The target is a DPS protein from Herelleviridae sp., or possibly one domain of it: MHVHTGLSTEEEDKSAKLLNSLLADHFTLLLKTWQFHWNVVGDSFGSYHEAMLKLYEAEIERVDDVAERIRALGKRPLGSMDAMLTSTTILEFSMGEKVPEALKMWEIIRDDWDHVIQRIREIHGQIPEKDLATLNFLEDMIEAMEKEAWMNRSYTATSSQV

The starting design is a 94-residue minibinder: SRRRELAARIAQRAYQLRQALQVLQEMGERDPEIREVLEEYGLYGDDVLAEYDVDEEDDELDEEALEARRRRVRAGYERLFEALRAIARIYKRR

A model of the two together, with the target as the first chain:
Amino acid sequence: MHVHTGLSTEEEDKSAKLLNSLLADHFTLLLKTWQFHWNVVGDSFGSYHEAMLKLYEAEIERVDDVAERIRALGKRPLGSMDAMLTSTTILEFSMGEKVPEALKMWEIIRDDWDHVIQRIREIHGQIPEKDLATLNFLEDMIEAMEKEAWMNRSYTATSSQV
Amino acid sequence: SRRRELAARIAQRAYQLRQALQVLQEMGERDPEIREVLEEYGLYGDDVLAEYDVDEEDDELDEEALEARRRRVRAGYERLFEALRAIARIYKRR
């Protein structure tokens, strides 16, 4: 499939490869956040359950956004699935027999968001400078995810119960 | 051994896949539009979870059986990925 981006094929390939690694990260993050949402059933589950729902919904959209950016470069988003199945850069999670408390889940989500934000910065530094659309795409994503990370911390730091 | 390590990772991935599919069953029960997407990709219904039930006790499978299991779990993840993209488009339209 020929796509007219104004980039060389080599530039398109490089951006798509980097975006496929990011796709694997977001897909894994989605699955982890889903597992937390599914398993957060403790006493304070109401607000935490809703907050985790919003996070995984944002991740569903981001997975599609990254896949669509890869397709806009004329490439297929299949390689990251292989990487996700055999090894990934993001830490895998298994719930095991004991479900952690909601605050522990939030600490893991906090650390994972920080990790993915750093990954996006690293990828951004490797995108060909002429691929302005991918650079802007990643910059917008960093801004959105940093806001989410800040708001997540605010949830854990907010009011005590009366 | 390396074969045991691969079998354990496949089992872990199958477990994660089954957990995601449970969430999708609940979403499909509540939302007919999402249900239709899941049915299109073969991801809705009681039999779906059983397809990916991988027993860790079988870590000494012969090579052919282990590879068949890996392919099945991979196919499940590929279906999940495409269904999630279709769901994302539903969310973006709403």

The site is a mostly helical surface with a hydrophobic patch (F27, L30, L31, W34, W38, I60), an acidic stretch (E57, E61, D64, D65, E68) and a loop from E92 to M95. The binder's helix 1 lies along the tryptophans and the loop, while helix 4 spans the patch and the acidic stretch.

All structures and outcomes here are computed predictions, and binding was never measured. Each mutant is built on, and compared with, the best design so far, called the reference. Residues below are the binder's unless assigned to the target.

## Mutant 1: R13E

In helix 1, R13 hydrogen-bonds to the backbone of target M84. Reversing its charge is predicted to boost binding, and the mutant becomes the reference. E13 makes no steady contact, and Y77 loses its packing on target M84, so the contacts do not explain the gain.

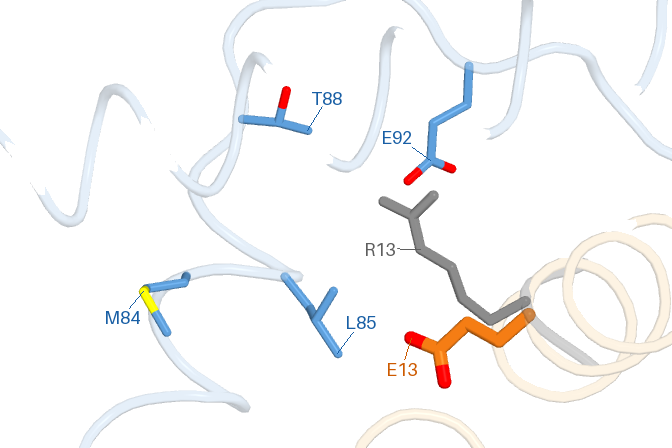
R13E near target M84, L85 and E92, with the old side chain gray, the new one orange and target residues blue. The close-ups each come from a single predicted structure, whose polar contacts are dashed; the text counts only contacts that most of the models share.

## Mutant 2: Q16L

Leucine replaces Q16, a helix 1 residue that hydrogen-bonds to the backbone of target F93. The mutant is far inferior by the score. L16 packs on target L31, but it cannot form side-chain hydrogen bonds and probably suits the polar edge of the loop poorly.

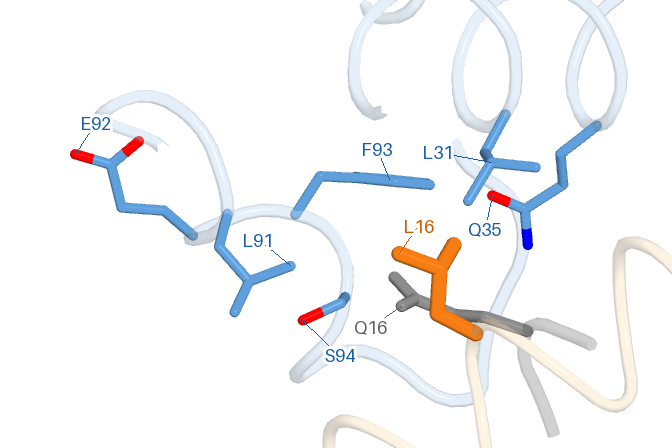
Q16L with target L31, Q35, E92 and F93.

## Mutant 3: Q12M, Q16A

Both glutamines hydrogen-bond to the backbone of target F93. Q12 also bonds to that of target M95 and packs on target S94 and M95. Replacing the pair is predicted to diminish binding sharply, and no reliable pose emerges. Losing both amides plausibly frees helix 1 from the loop, though their separate shares are unknown.

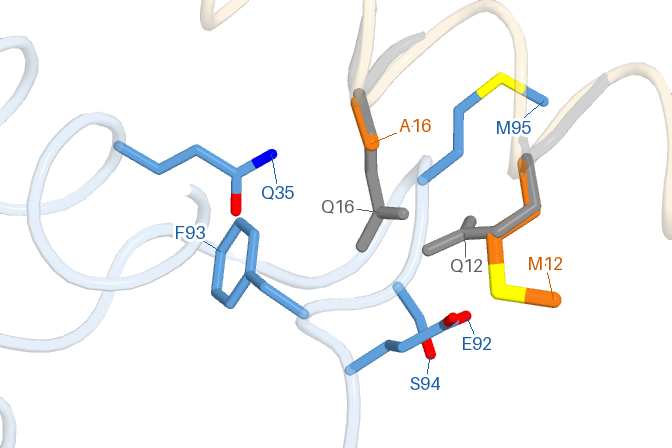
Q12M and Q16A laid onto the reference pose, beside target F93, S94 and M95.

## Mutant 4: R9K, R30N

R9 forms a salt bridge with target E92, whereas R30 has no steady contact. By the score, the double mutant is greatly inferior, and its placement is uncertain. Lysine keeps the charge but may lack the reach and hydrogen-bonding range of arginine; an effect of R30N on the binder's fold is also possible.

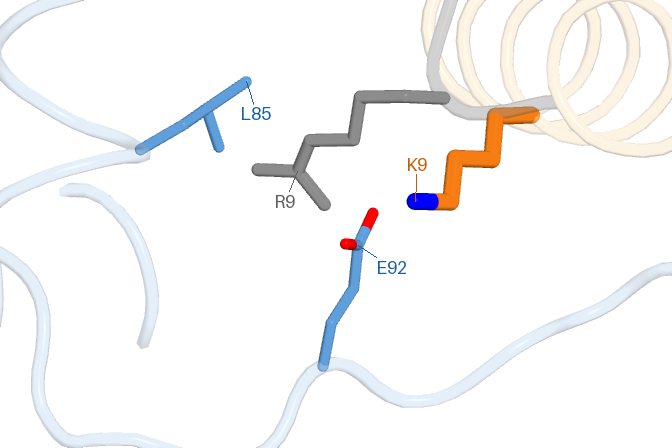
R9K with target L85 and E92.

## Mutant 5: Q22Y, E82A, L84A, R85K

Q22 rests on target W38, and E82 has no stable partner. In helix 4, L84 packs on target F27, L30, W34 and I60, while R85 lies against target D64 and A67 and forms a salt bridge with the former. Together the mutations are predicted to diminish binding severely, leaving no dependable pose. Alanine at 84 could leave a hollow over the hydrophobic patch, but no single mutation can be blamed.

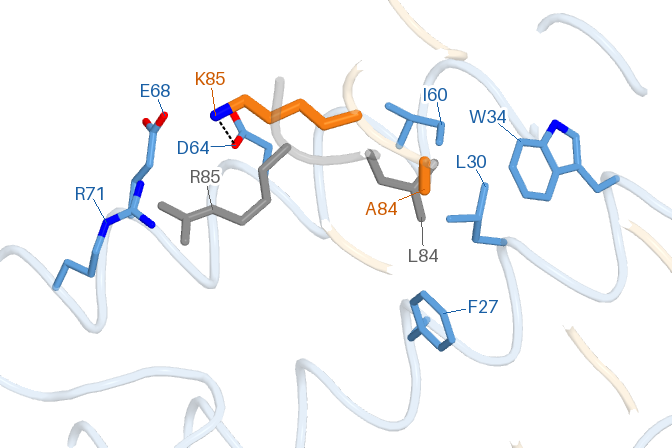
L84A and R85K with target F27, L30, W34, I60 and D64.

## Mutant 6: V23I, E78L

V23 packs on target W34 and W38, and E78, in helix 4, on target M81. This mutant proves far inferior by the score. I23 retains both tryptophans, and L78 touches target L78 as well as M81. The contacts offer no clear reason for the drop, and added hydrophobic contact is evidently no guarantee of improvement.

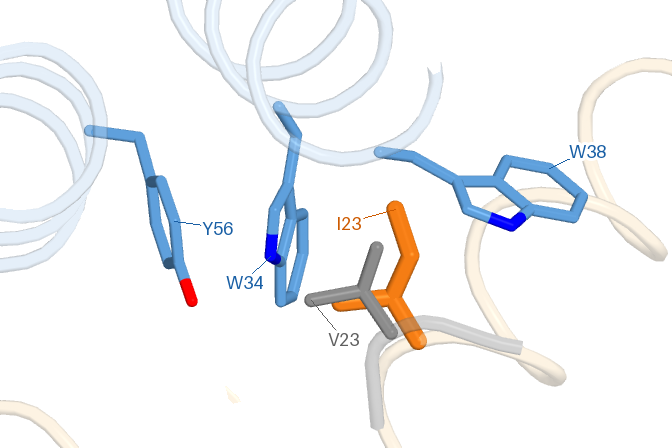
V23I with target W34, W38 and Y56.

## Mutant 7: V23A, Y77W

V23 again starts against the two target tryptophans, while Y77 in helix 4 packs on target F27 and L85. The pair of mutations is predicted to diminish binding. A23 keeps both contacts, Q19 gains target W38, and W77 touches target F27, L31 and M81. However, L84 loses target F27 and L30, so the larger ring may push helix 4 off part of the patch.

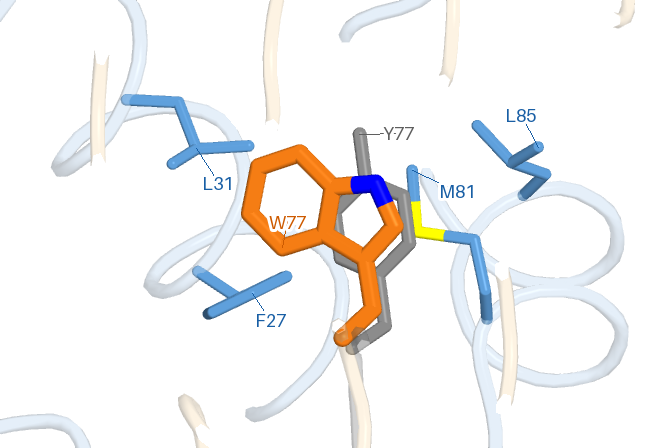
Y77W among target F27, L31, M81 and L85.

## Mutant 8: L24I, Y91L

L24 in helix 1 packs on target W34, and Y91, near the end of helix 4, on target E57, I60 and E61. The result is much inferior by the score, with no trustworthy pose. Isoleucine branches close to the backbone and favors helices less than leucine, while leucine at 91 is smaller than tyrosine; either might disturb the fit.

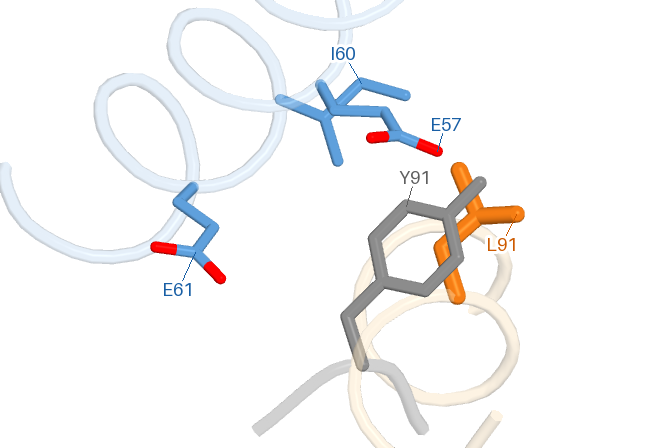
Y91L with target E57, I60 and E61.

## Mutant 9: R85K, R89V

Both arginines form salt bridges with target D64, and R85 also packs on target A67 and sits near the like-charged target R71. A steep fall in binding is predicted, and the binder has no well-defined placement. Valine removes one charge and lysine shortens the other, which probably weakens pairing with the acidic stretch.

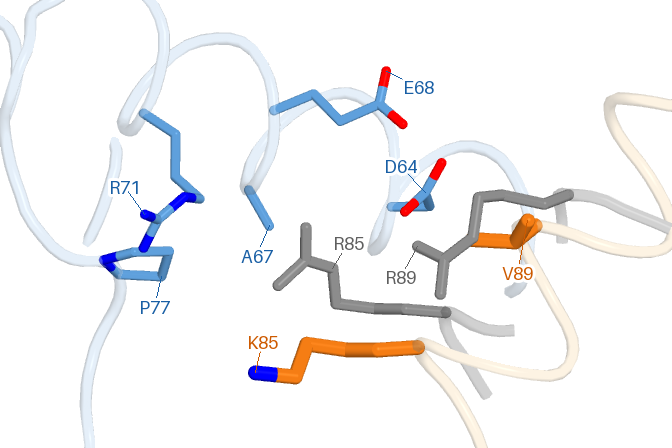
R85K and R89V facing target D64, A67, E68 and R71.

## Mutant 10: Q16N, V23A

Each mutation shortens a side chain: Q16 bonds to the backbone of target F93, and V23 contacts target W34 and W38. The mutant is superior by the score and becomes the reference. N16 only grazes target Q35 and E92, A23 keeps both tryptophans, and L84 loses target F27. These contacts leave the gain unexplained, but they show that the bond from position 16 to target F93 is dispensable. Retaining a polar side chain may be what separates asparagine from leucine here.

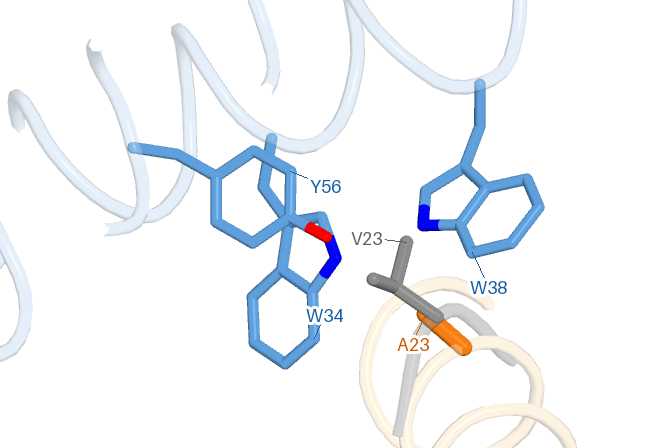
V23A beside target W34, W38 and Y56.

## Mutant 11: Y91M, K92H

Y91 lies on target E57, I60 and E61. Its neighbor K92 packs on target E61 and forms salt bridges with target D64, D65 and E68. Changing both is predicted to diminish binding greatly, and no convincing pose is found. Histidine is short and mostly uncharged at neutral pH, making lost salt bridges a likely, though unisolated, cause.

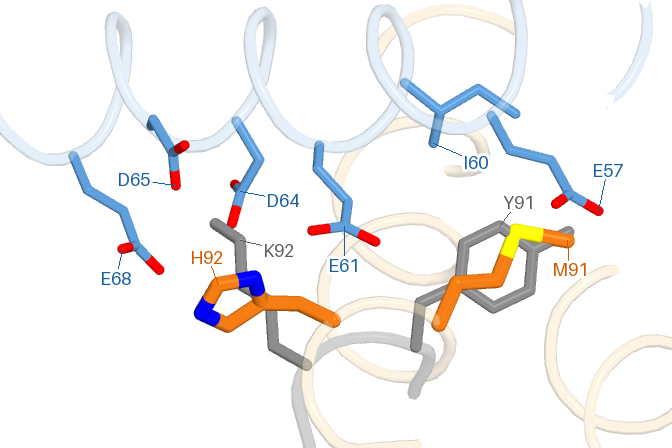
Y91M and K92H laid onto the reference pose, near target I60, E61, D64, D65 and E68.

## Mutant 12: A20I, L24I, L84Y, R85I

A20, L24 and L84 all pack on target W34, L84 also meets target I60, and R85 pairs with target D64. The combination is far inferior by the score and cannot be placed with confidence. Extra bulk at 20 and 84 may crowd the tryptophan, and isoleucine at 85 removes a salt bridge, but the effects cannot be separated.

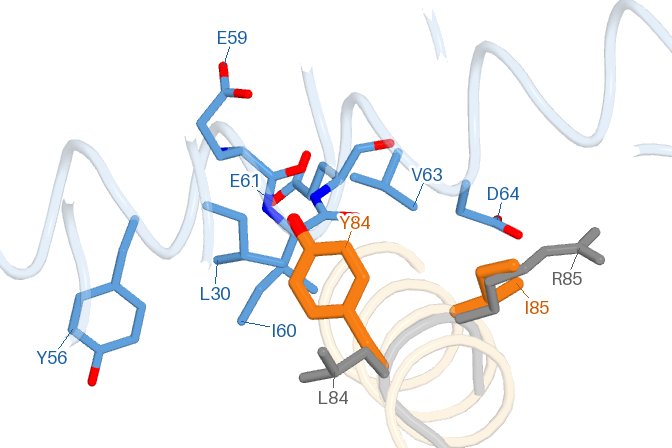
L84Y and R85I laid onto the reference pose, near target L30, I60, V63 and D64.

## Mutant 13: Y91L

Y91, which packs on target E57, I60 and E61, now changes to leucine alone. This is predicted to boost binding, and the mutant is the new reference. L91 keeps the same partners, while R9 gains a salt bridge to target E92, Q19 meets target Q35, and M27 meets target Y56. The smaller side chain may let the binder settle more closely. Suspicion in mutant 8 therefore shifts to L24I, although the reference has since changed.

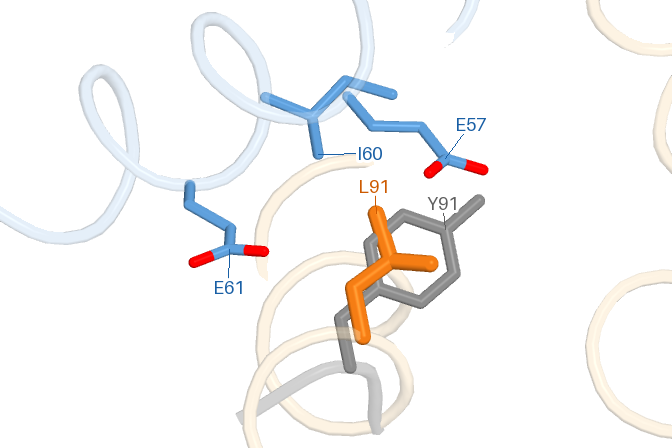
Y91L against target E57, I60 and E61.

## Mutant 14: A23M

A23, which now touches only target W34, gives way to methionine. The score marks this mutant as inferior. M23 reaches target Y56 as well as W34, but Q19, A20 and M27 lose target Q35, W34 and Y56, respectively. The long side chain appears to prop helix 1 away from the surface.

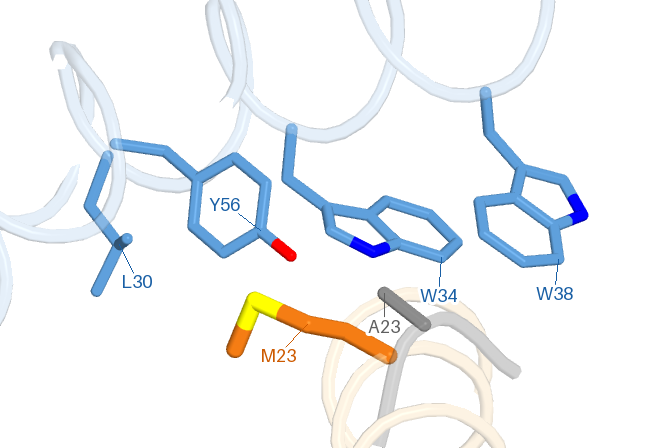
A23M with target L30, W34, W38 and Y56.

## Mutant 15: Q22L

Q22 has no steady target contact in the current reference. Leucine here leaves predicted binding essentially unchanged, and the reference stays. L22 finds no lasting partner either, which probably explains the indifference.

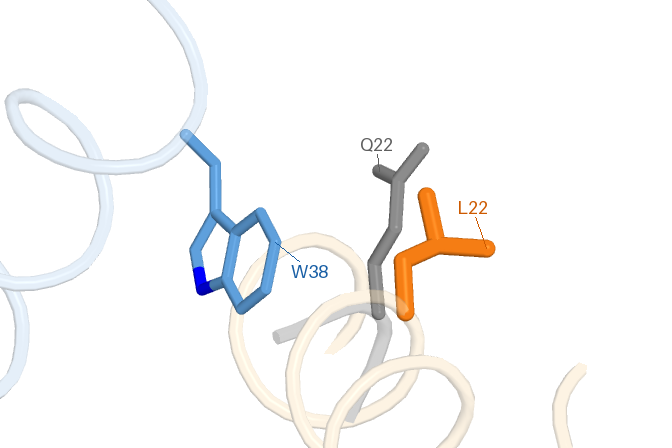
Q22L near target W38.

## Mutant 16: Q19N, Q22L, A23V, Y77F

Q19 packs on target Q35, Q22 is free, A23 touches target W34, and Y77 lies on target F27, M81 and L85. The mutant is superior by the score, and all four mutations enter the reference.

N19 adds a hydrogen bond to target N39, L22 meets target W38, and the restored V23 packs on target W34, H37, W38 and Y56. F77, lacking the hydroxyl, adds target L31. Elsewhere, N16 and E26 gain hydrogen bonds to target E92 and H37, and L80 gains target W34 as M27 and L84 lose it. A closer fit of helix 1 is a plausible reason, but no one mutation can take the credit.

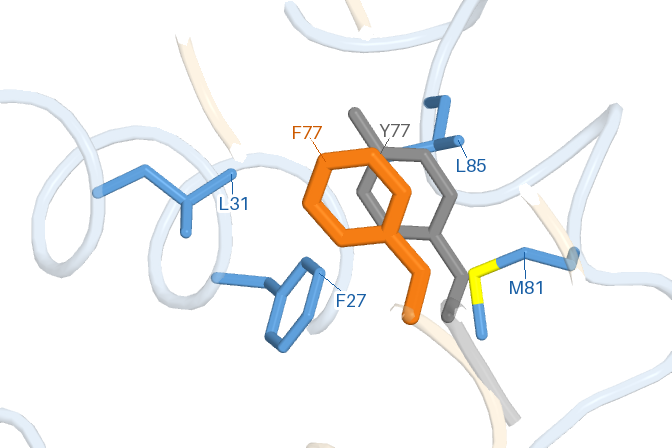
Y77F among target F27, L31, M81 and L85.

## Mutant 17: L24D, F81L

L24 packs on target W34, and F81 in helix 4 on target L23, F27, V63 and M84. Binding is predicted to diminish drastically. D24 has no steady contact, L81 retains only target F27, and the bonds from R9 to target E92 and N19 to target N39 disappear. A charge beside the tryptophan and an underfilled hydrophobic pocket probably both contribute.

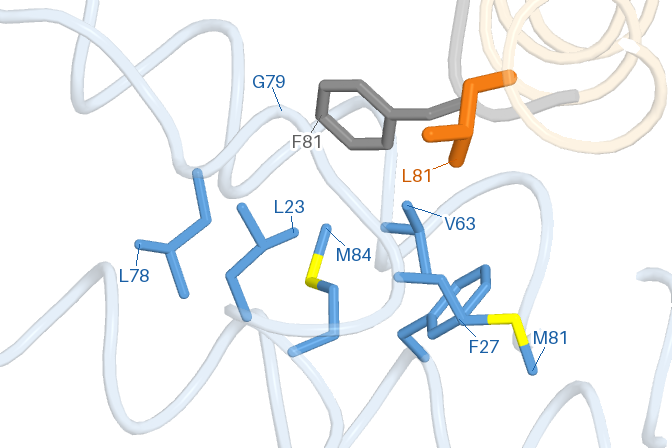
F81L with target L23, F27, V63 and M84.

## Mutant 18: R85T

R85 now forms a salt bridge with target E68 while lying against the like-charged target R71. Threonine is inferior by the score, so the reference stands. T85 hydrogen-bonds to target D64, but R74 loses its packing on target M81 and L85, and N16 its bond to target Q35. The salt bridge seems worth more than relief from the nearby positive charge.

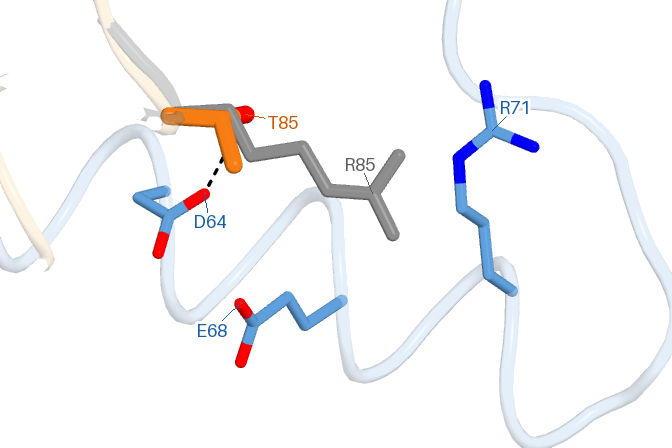
R85T with target D64, E68 and R71.

## What the target favors

The best design overall is mutant 16: SRRRELAARIAQEAYNLRNALLVLQEMGERDPEIREVLEEYGLYGDDVLAEYDVDEEDDELDEEALEARRRRVRAGFERLFEALRAIARILKRR

It carries R13E, Q16N, Q19N, Q22L, Y77F and Y91L. It is far superior to the start by the score, and its predicted interface is confident.

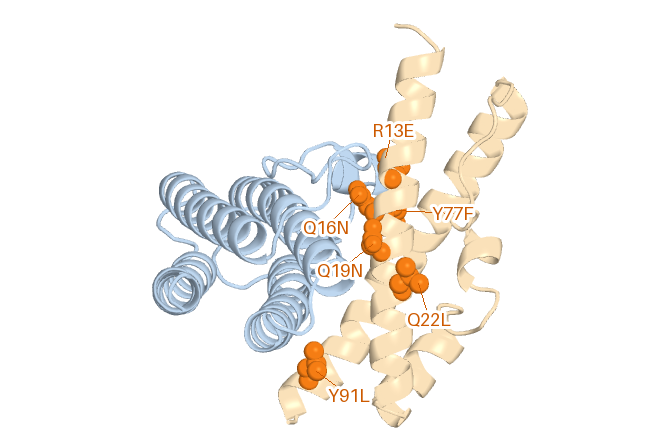
The final complex, with the target pale blue, the binder pale orange and side chains that differ from the start as orange spheres.

The predictions favor a hydrophobic center on helix 4, with F77, L80, F81 and L84 around target F27 and leucine at 91 against target I60. On helix 1, A20, V23 and L24 cover target W34, with valine or alanine preferred at 23.

The margins call for polar side chains. R9, Q12, N16 and N19 bond to the target's loop and its Q35 and N39. R85, R89 and K92 supply long, positive side chains to the acidic stretch, and R70 and R74 pair with target D82. Position 13 fares better with glutamate than arginine, for unclear reasons.

The predictions argue most directly against leucine at 16, methionine at 23 and threonine at 85. Evidence from combined mutations also discourages replacing L24, shrinking F81, resizing L84, enlarging position 77 to tryptophan, or removing the charges at 89 and 92.